User: What chemical problem does a binder face on this ABM domain-containing protein from Methanomicrobiales? The starting design is a 67-residue minibinder.

Target: MPGIPDTPPRTRSPWPGRCSLEILVMPTIAPLAHIVTLTIRVRPAFIDRMRVIAHELLVSSRKEDGCIIYLTAESTETGGLFLITSVWRDQQAYETHRYSPYVRAFESQIAPEVLHGAASSKTWRNLG

Starting binder: MKSEEELIRDFIRMLRRQAIKYKGTKKGELFLDIFLNSLKDPRVAEFAFQQYKANGKNDDEPPQLGL

Folding the sequences together gives this model.
């Protein structure tokens, strides 16, 4: 009896036969990806320092194995308004980042300088 | 009718309780860190309290910016 598999999984199209080269060229963000956006506004006197901190935070965050995307941006319309957008392999990867001592150190520098009510963190479901 | 100052003091006491509850975990270490920094700097206390309120006053999650 030849070892032919008789279980055709045709009700759902898994992507088991795709070439790894296609995966490497067109990476798909994992379905469990944990997406975070943070908008914060800092006092005008802190803006230049925030630019330095945001760059350092970006460099350090991108070294984490679970970090897929880490972007920092400054509003072109509102002075002192920053956007941080990050994508993590899953929620556990984000929690590893969130609880790390270096991230807590950055938070300690930034938190006192945020205008009251001017910080908003949101999490998002990956829709692809 | 508690003042905002009294609410912040209650919140700081809650941070201490949660640091003890989660002792020995990374979550507990973060609660402890926020508690200690809130004692050192009133602006940290106020900020952490605002994040706590924004998160629906969930005692089981340490308040953070979300960096």
């Amino acid at each position: 009896m030849p070892g032919i598999p008789d279980t055709p999984p045709r009700t759902r199209s898994p992507w088991p036969g795709r070439c790894s080269l296609e995966i490497l060229v067109m990476p798909t963000i994992a379905p469990l990806a944990h997406i975070v956006t943070l908008t914060i506004r800092v006092r005008p006197a802190f803006i230049d320092r925030m630019r330095v901190i945001a760059h350092e935070l970006l460099v350090s965050s991108r070294k984490e194995d679970g970090c897929i995307i880490y972007l920092t941006a400054e509003s072109t319309e509102t002075g002192g308004l920053f956007l941080i957008t990050s994508v993590w392999r899953d929620q556990q990867a984000y929690e590893t980042h969130r609880y790390s001592p270096y991230v807590r150190a950055f938070e300690s520098q930034i938190a006192p300088e945020v205008l009251h009510g001017a910080a908003s963190s949101k999490t998002w479901r990956n829709l692809g | 009718m508690k003042s905002e100052e009294e609410l912040i003091r209650d919140f700081i006491r809650m941070l201490r309780r949660q640091a003890i509850k989660y002792k020995g975990t990374k979550k507990g270490e973060l609660f402890l860190d926020i508690f200690l920094n809130s004692l050192k700097d009133p602006r940290v206390a106020e900020f952490a309290f605002q994040q706590y309120k924004a998160n629906g006053k969930n005692d089981d999650e340490p308040p953070q910016l979300g960096l």

Reply: It must cover hydrophobic side chains while accommodating nearby charges of both signs. The binder's tail residues Leu65 and Leu67 lie among the target's Leu38, Ile40, Leu57, Phe106 and Ile110, close to its charged Arg98 and Glu107. Binder helix 2 meets the target's Tyr99 and Arg104, and helix 3 follows the target from Ala111 to His116. All structures and binding changes here are computed, with none measured.

User: Should p.Phe47Trp/p.Gln64Lys/p.Leu65Met be avoided?

Reply: Yes, predicted binding drops sharply. Originally, Phe47 rests on the target's Ala111 and Val114, Gln64 hydrogen-bonds to its Arg98, and Leu65 nestles against its Ile40 and Ile110. The mutant has no reliable pose, and the damage cannot be assigned to one mutation.

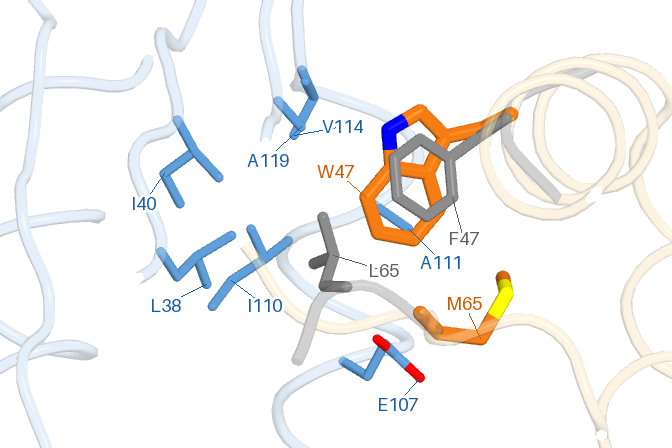
p.Leu65Met and p.Phe47Trp overlaid on the earlier pose, with old side chains gray, new ones orange and target residues, including Ile110 and Val114, blue. In every panel, a dashed line is a polar contact in that particular model; the text goes by what most predictions agree on, which may be fewer bonds.

User: Does p.Leu65Met alone cost us anything?

Reply: Yes, much of the predicted binding is lost. Leucine packs against the target's Ile40, Glu107, Ile110 and Ala111, whereas with methionine the binder finds no dependable placement. In this background, even a swap between hydrophobic residues is poorly tolerated.

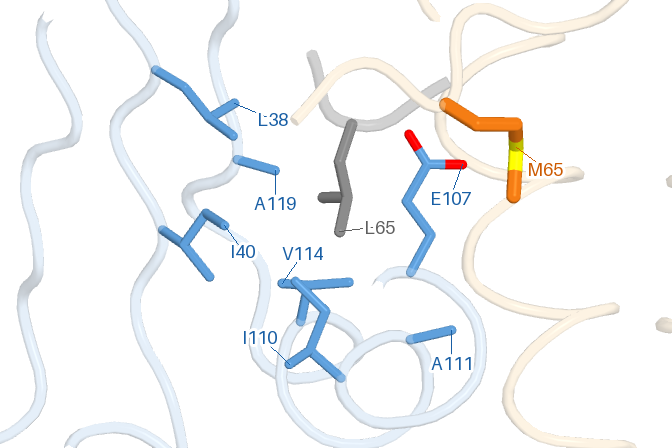
p.Leu65Met near the target's Leu38, Ile40 and Ile110.

User: We are deciding what to keep, so should p.Arg43Phe bind worse than the starting design?

Reply: Yes, it is predicted to be worse. The binder's Arg43 forms a salt bridge with the target's Glu113 and hydrogen-bonds to the backbone of its Pro112, despite lying near the target's own Arg43. Phenylalanine can supply neither bond, which may explain why the pose becomes uncertain.

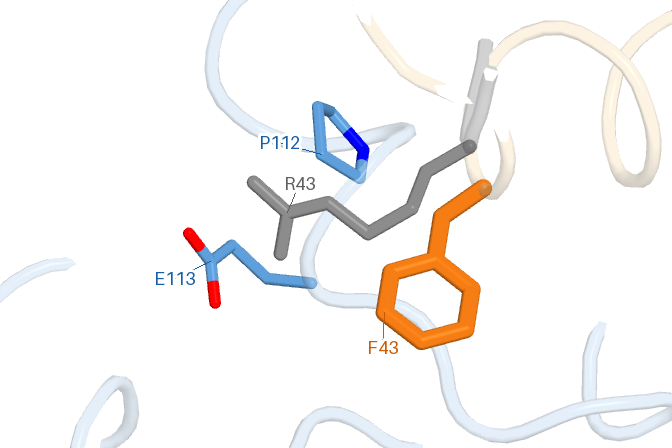
p.Arg43Phe beside the target's Pro112 and Glu113.

User: Give a verdict on p.Leu30Ala: tighter, looser or the same?

Reply: Tighter, by prediction, and it becomes the current lead. Leucine touches the target's Tyr99 and Arg104, while alanine keeps only Tyr99. A smaller side chain may let helix 2 settle more comfortably against the target.

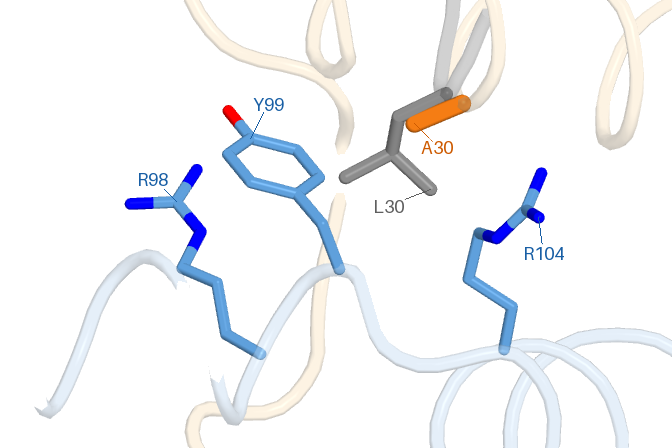
p.Leu30Ala with the target's Arg98, Tyr99 and Arg104.

User: Would p.Lys26Pro be considered affinity-maturing?

Reply: Yes, modelled affinity rises greatly, so it joins Ala30 in the current lead. Both lysine and proline lie against the target's Tyr99, and the salt bridge from binder Arg43 to target Glu113 is regained. Proline's compact, rigid ring may suit the tyrosine while steadying the beginning of helix 2.

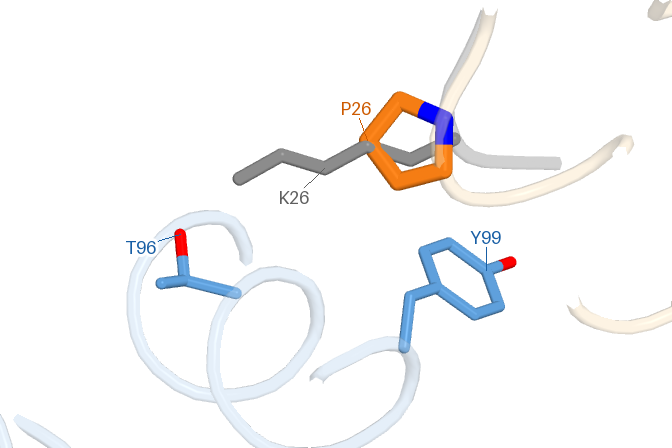
p.Lys26Pro near the target's Thr96 and Tyr99.

User: Should we steer clear of p.Pro26Phe?

Reply: Yes, predicted binding falls steeply. Phenylalanine only grazes the target's Tyr99, where proline sits snugly. Binder Asp33 and Arg43 lose their salt bridges to the target's Arg104 and Glu113, and Phe47 leaves the target's Ala119. Shape appears to matter more here than hydrophobic bulk.

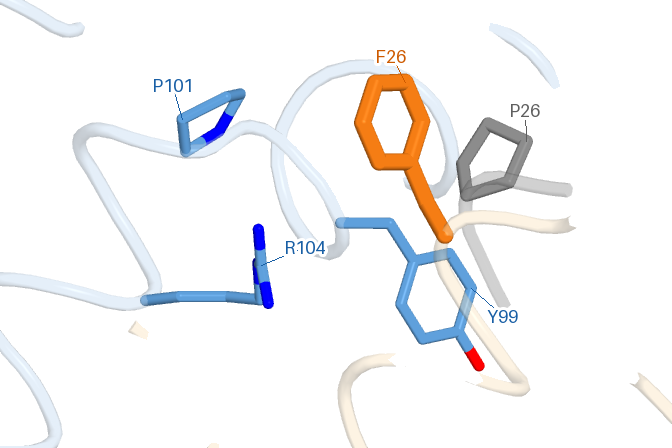
p.Pro26Phe with the target's Tyr99, Pro101 and Arg104.

User: Is there a binding cost to p.Met14Leu?

Reply: Yes, a large one is predicted, with no convincing pose left. Met14, in helix 1, has no consistent contact with the target, so the contacts do not explain this. It might support the binder's own fold.

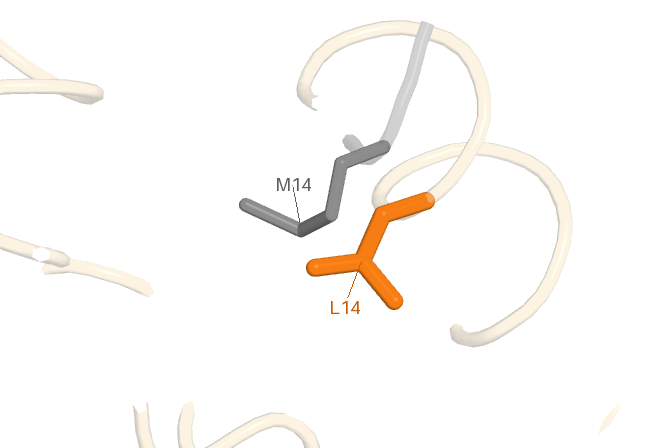
p.Met14Leu, with no target residue close enough to be drawn.

User: Should we expect p.Val44Ser to bind worse than the current lead?

Reply: Yes, it comes out worse in the prediction. Valine in helix 3 leans on the target's Pro112, which the smaller, polar serine hardly reaches. Binder Ala30 also loses the target's Tyr99, suggesting a wider shift. Valine stays for now.

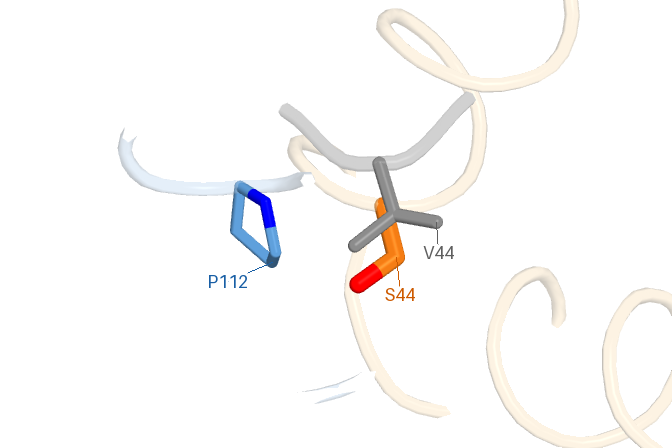
p.Val44Ser beside the target's Pro112.

User: Tighter, looser or the same for p.Leu65Lys?

Reply: Far looser, as modelled. In the current lead, Leu65 packs against the target's Leu38, Glu107 and Ile110, and its backbone hydrogen-bonds to Glu107. Lysine yields no trustworthy pose. Putting a charge among those hydrophobic side chains is probably costly, even with a glutamate nearby.

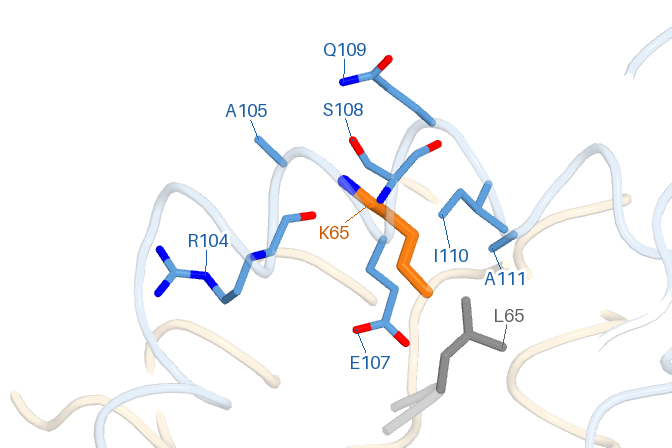
p.Leu65Lys overlaid on the earlier pose, near the target's Glu107, Ile110 and Ala111.

User: Does p.Asn37Asp/p.Gln64Met/p.Leu65Met mature affinity?

Reply: No, it badly erodes predicted affinity, and the pose is unresolved. Beforehand, Asn37 just brushes the target's Ser108, Gln64 hydrogen-bonds to its Arg98 backbone and Glu107, and Leu65 contacts its Leu38 and Ile110. Aspartate might be unwelcome near the target's acidic Glu107, but this mutant cannot separate the causes.

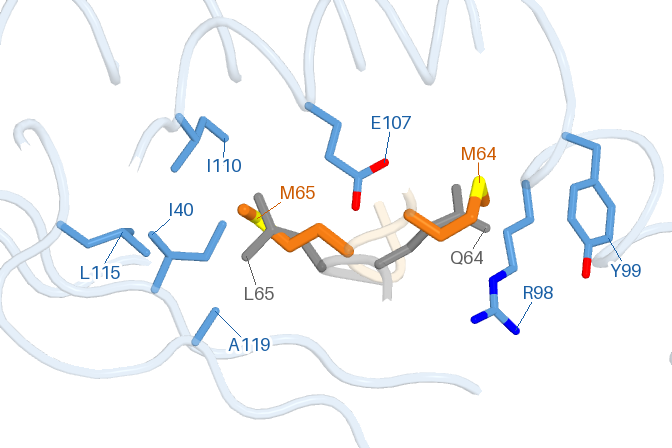
p.Leu65Met and p.Gln64Met with the target's Ile40, Arg98, Tyr99, Glu107 and Ile110.

User: Is p.Gln64Phe one to avoid?

Reply: Not necessarily; it is predicted to be about neutral, and the current lead is unchanged. Phenylalanine gives up glutamine's hydrogen bonds but packs against the target's Arg98, Tyr99 and Glu107, while the binder's Gly66 backbone gains a bond to Glu107. These gains seem to offset the losses.

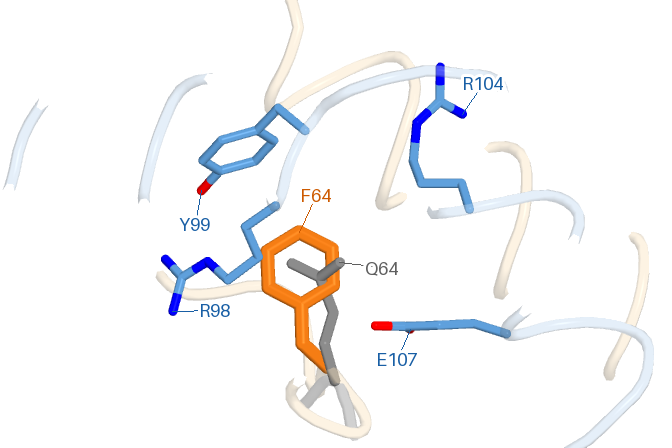
p.Gln64Phe among the target's Arg98, Tyr99, Arg104 and Glu107.

User: Does p.Asp41Asn/p.Gln64Met/p.Leu65Met cost us any binding?

Reply: No, it gains predicted binding, and all three mutations enter the current lead. Met64 trades hydrogen bonds for packing on the target's Arg98, Tyr99 and Glu107. Met65 keeps leucine's contacts and adds the target's Ile40 and Ala111. Asn41, like aspartate, scarcely touches the target's Pro112. Binder Asn37 and Gly66 gain hydrogen bonds to the target's Ser108 and Glu107, respectively.

The same methionines fare badly alongside Asp37 and Asp41, so their value depends on context. Less negative charge facing the target's Glu107 and Glu113 may help, although no mutation is isolated here.

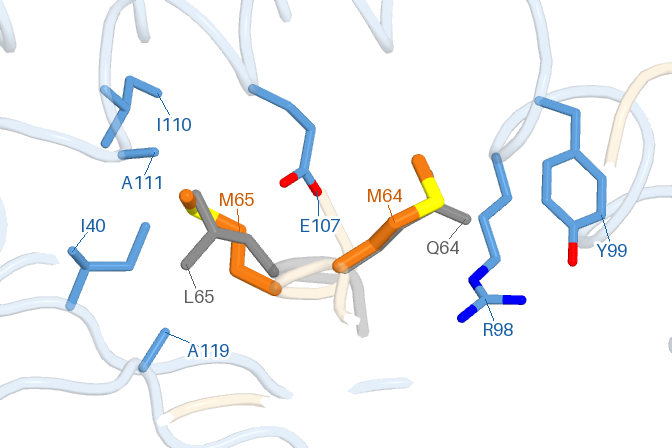
p.Leu65Met and p.Gln64Met near the target's Ile40, Tyr99, Glu107, Ile110 and Ala111.

User: In this background, should p.Val44Ser bind worse than the current lead?

Reply: No, it is now expected to bind better, and it is kept. Serine again gives up most of valine's contact with the target's Pro112, but this time the binder's Leu67 backbone gains a hydrogen bond to the target's Glu107. Local contacts do not explain the reversal; perhaps the altered tail favors a slightly different seating.

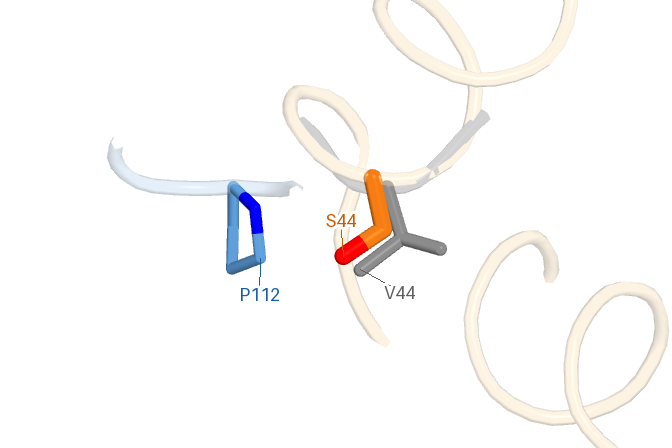
p.Val44Ser next to the target's Pro112.

User: What is the verdict on p.Phe47Ile?

Reply: Much looser, according to the prediction. Phenylalanine spans the target's Ala111, Val114 and Ala119, whereas isoleucine reaches only Ala111 and Pro112. Binder Gln51 and Met65 pick up Ala119, but Asn37 loses its bond to the target's Ser108, and binder Arg43 and Gln50 lose packing. The broad ring probably positions helix 3 in a way a branched chain cannot.

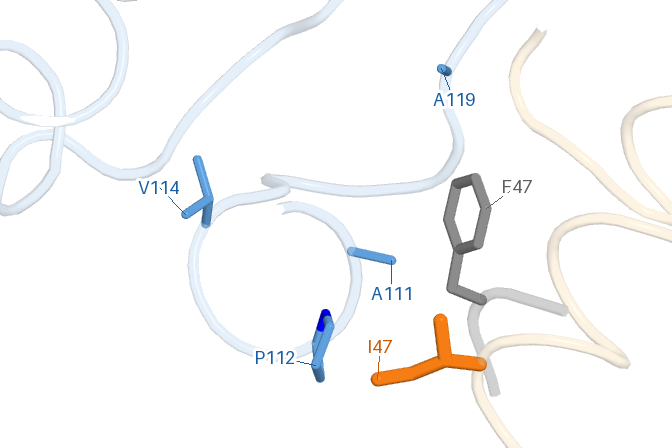
p.Phe47Ile with the target's Ala111, Pro112, Val114 and Ala119.

User: Would p.Ala30Tyr/p.Asn37Gln/p.Gln51Trp count as affinity-maturing?

Reply: No, computed affinity declines. Tyr30 adds the target's Arg104 and Glu107 to alanine's Tyr99 contact, and Trp51 covers the target from Ala119 to Ser121, where glutamine makes little contact. However, Gln37 touches the target's Ser108 without asparagine's hydrogen bond. In the binder's tail, Met64 loses the target's Glu107, and Gly66 loses its bonds to the target's Tyr94 and Glu107. The added bulk may unseat the tail, though no single mutation can be blamed.

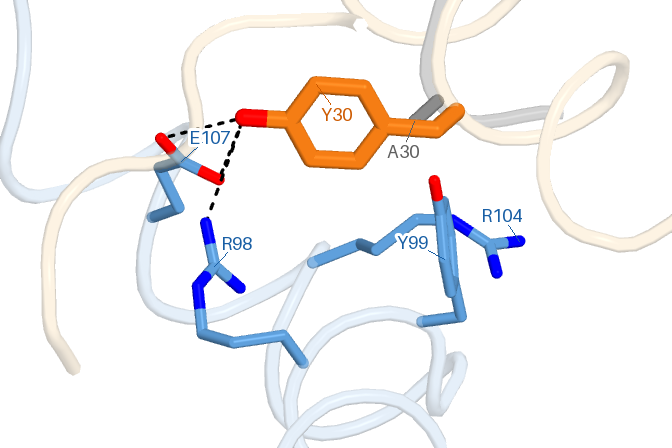
p.Ala30Tyr near the target's Arg98, Tyr99, Arg104 and Glu107.

User: Should p.Arg43Glu be avoided?

Reply: Yes, predicted binding drops a long way. Glutamate might seem a match for the target's Arg43, but it makes no lasting contact, forfeiting arginine's bonds to the target's Pro112 and Glu113. Binder Asn37, Phe47 and Gln50 also lose contacts, while Gln51 and Glu61 gain some. Repulsion from Glu113 is a plausible contributor.

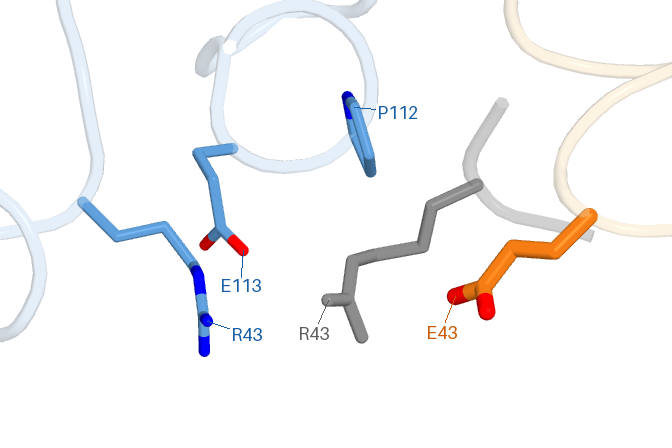
p.Arg43Glu with the target's Arg43, Pro112 and Glu113.

User: Do we pay anything for p.Phe47Asn/p.Gln50Leu/p.Gln51Met?

Reply: Yes, binding is predicted to weaken. Asn47 hydrogen-bonds to the target's backbone at Val114 and Gly117 but loses the ring's packing on Ala111 and Ala119. Leu50 still touches the target's His116, without glutamine's bonds to His116 and Gly117. Met51, like glutamine, only skims the target's Ala119. The binder's Arg43 salt bridge also disappears. The new polar contacts apparently fail to repay these combined losses.

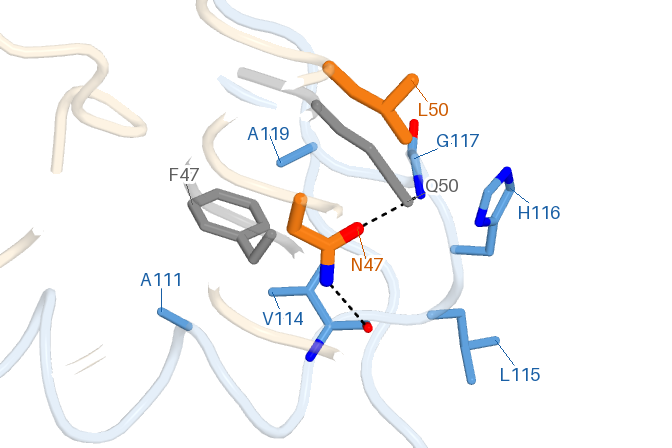
p.Phe47Asn and p.Gln50Leu near the target's Val114, His116, Gly117 and Ala119.

User: Should p.Arg43His bind worse than the current lead?

Reply: Yes, far worse by prediction. Histidine still packs on the target's Pro112 but lacks the backbone hydrogen bond and the Glu113 salt bridge, and binder Leu67 loses its bond to the target's Glu107. Since phenylalanine and glutamate also fare poorly, arginine's reach and positive charge both seem to matter.

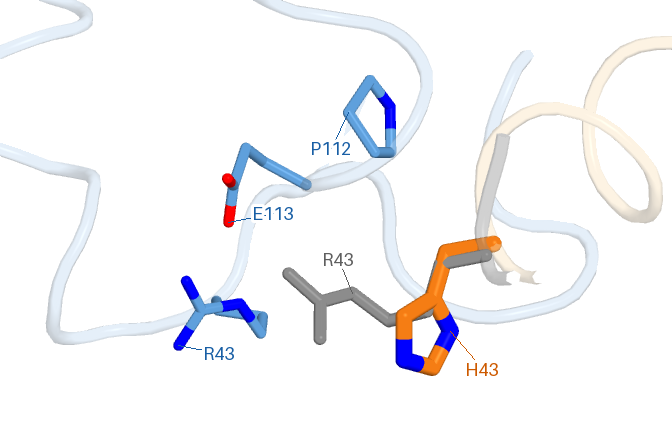
p.Arg43His beside the target's Arg43, Pro112 and Glu113.

User: Which design comes out best overall?

Reply: The one carrying p.Lys26Pro/p.Leu30Ala/p.Asp41Asn/p.Val44Ser/p.Gln64Met/p.Leu65Met. It is predicted to bind far better than the start, with a confidently modelled interface.

Final binder: MKSEEELIRDFIRMLRRQAIKYKGTPKGEAFLDIFLNSLKNPRSAEFAFQQYKANGKNDDEPPMMGL

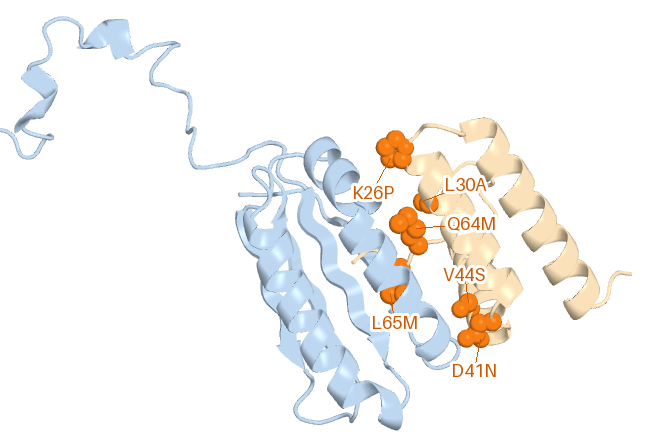
The whole final complex, with the target pale blue, the binder pale orange and side chains that differ from the start as orange spheres.

User: What does this target want from a binder?

Reply: The predictions favor a hydrophobic tail secured by backbone hydrogen bonds. Binder Met65 and Leu67 share the target's Leu38, Ile40, Leu57, Phe106 and Ile110, while the backbone of binder residues 65 to 67 bonds to the target's Glu107, Tyr70, Tyr94 and His97. Leu67 is never varied, so its importance rests on contacts alone. Position 64 accepts polar or nonpolar side chains.

On binder helix 2, they favor compact Pro26 and Ala30 against the target's Tyr99, with Asp33 pairing with its Arg104 and Asn37 bonding to its Ser108. On helix 3, they favor Arg43 for the target's Pro112 and Glu113, aromatic Phe47 over its Ala111, Val114 and Ala119, and a hydrogen-bonding Gln50 at its His116.

They disfavor bulk at binder positions 26 and 30, lysine at 65, and the tested replacements of Arg43, Phe47 and Met14. Met65 and Ser44 are favored only in certain backgrounds, so each needs reassessing whenever the rest of the binder changes.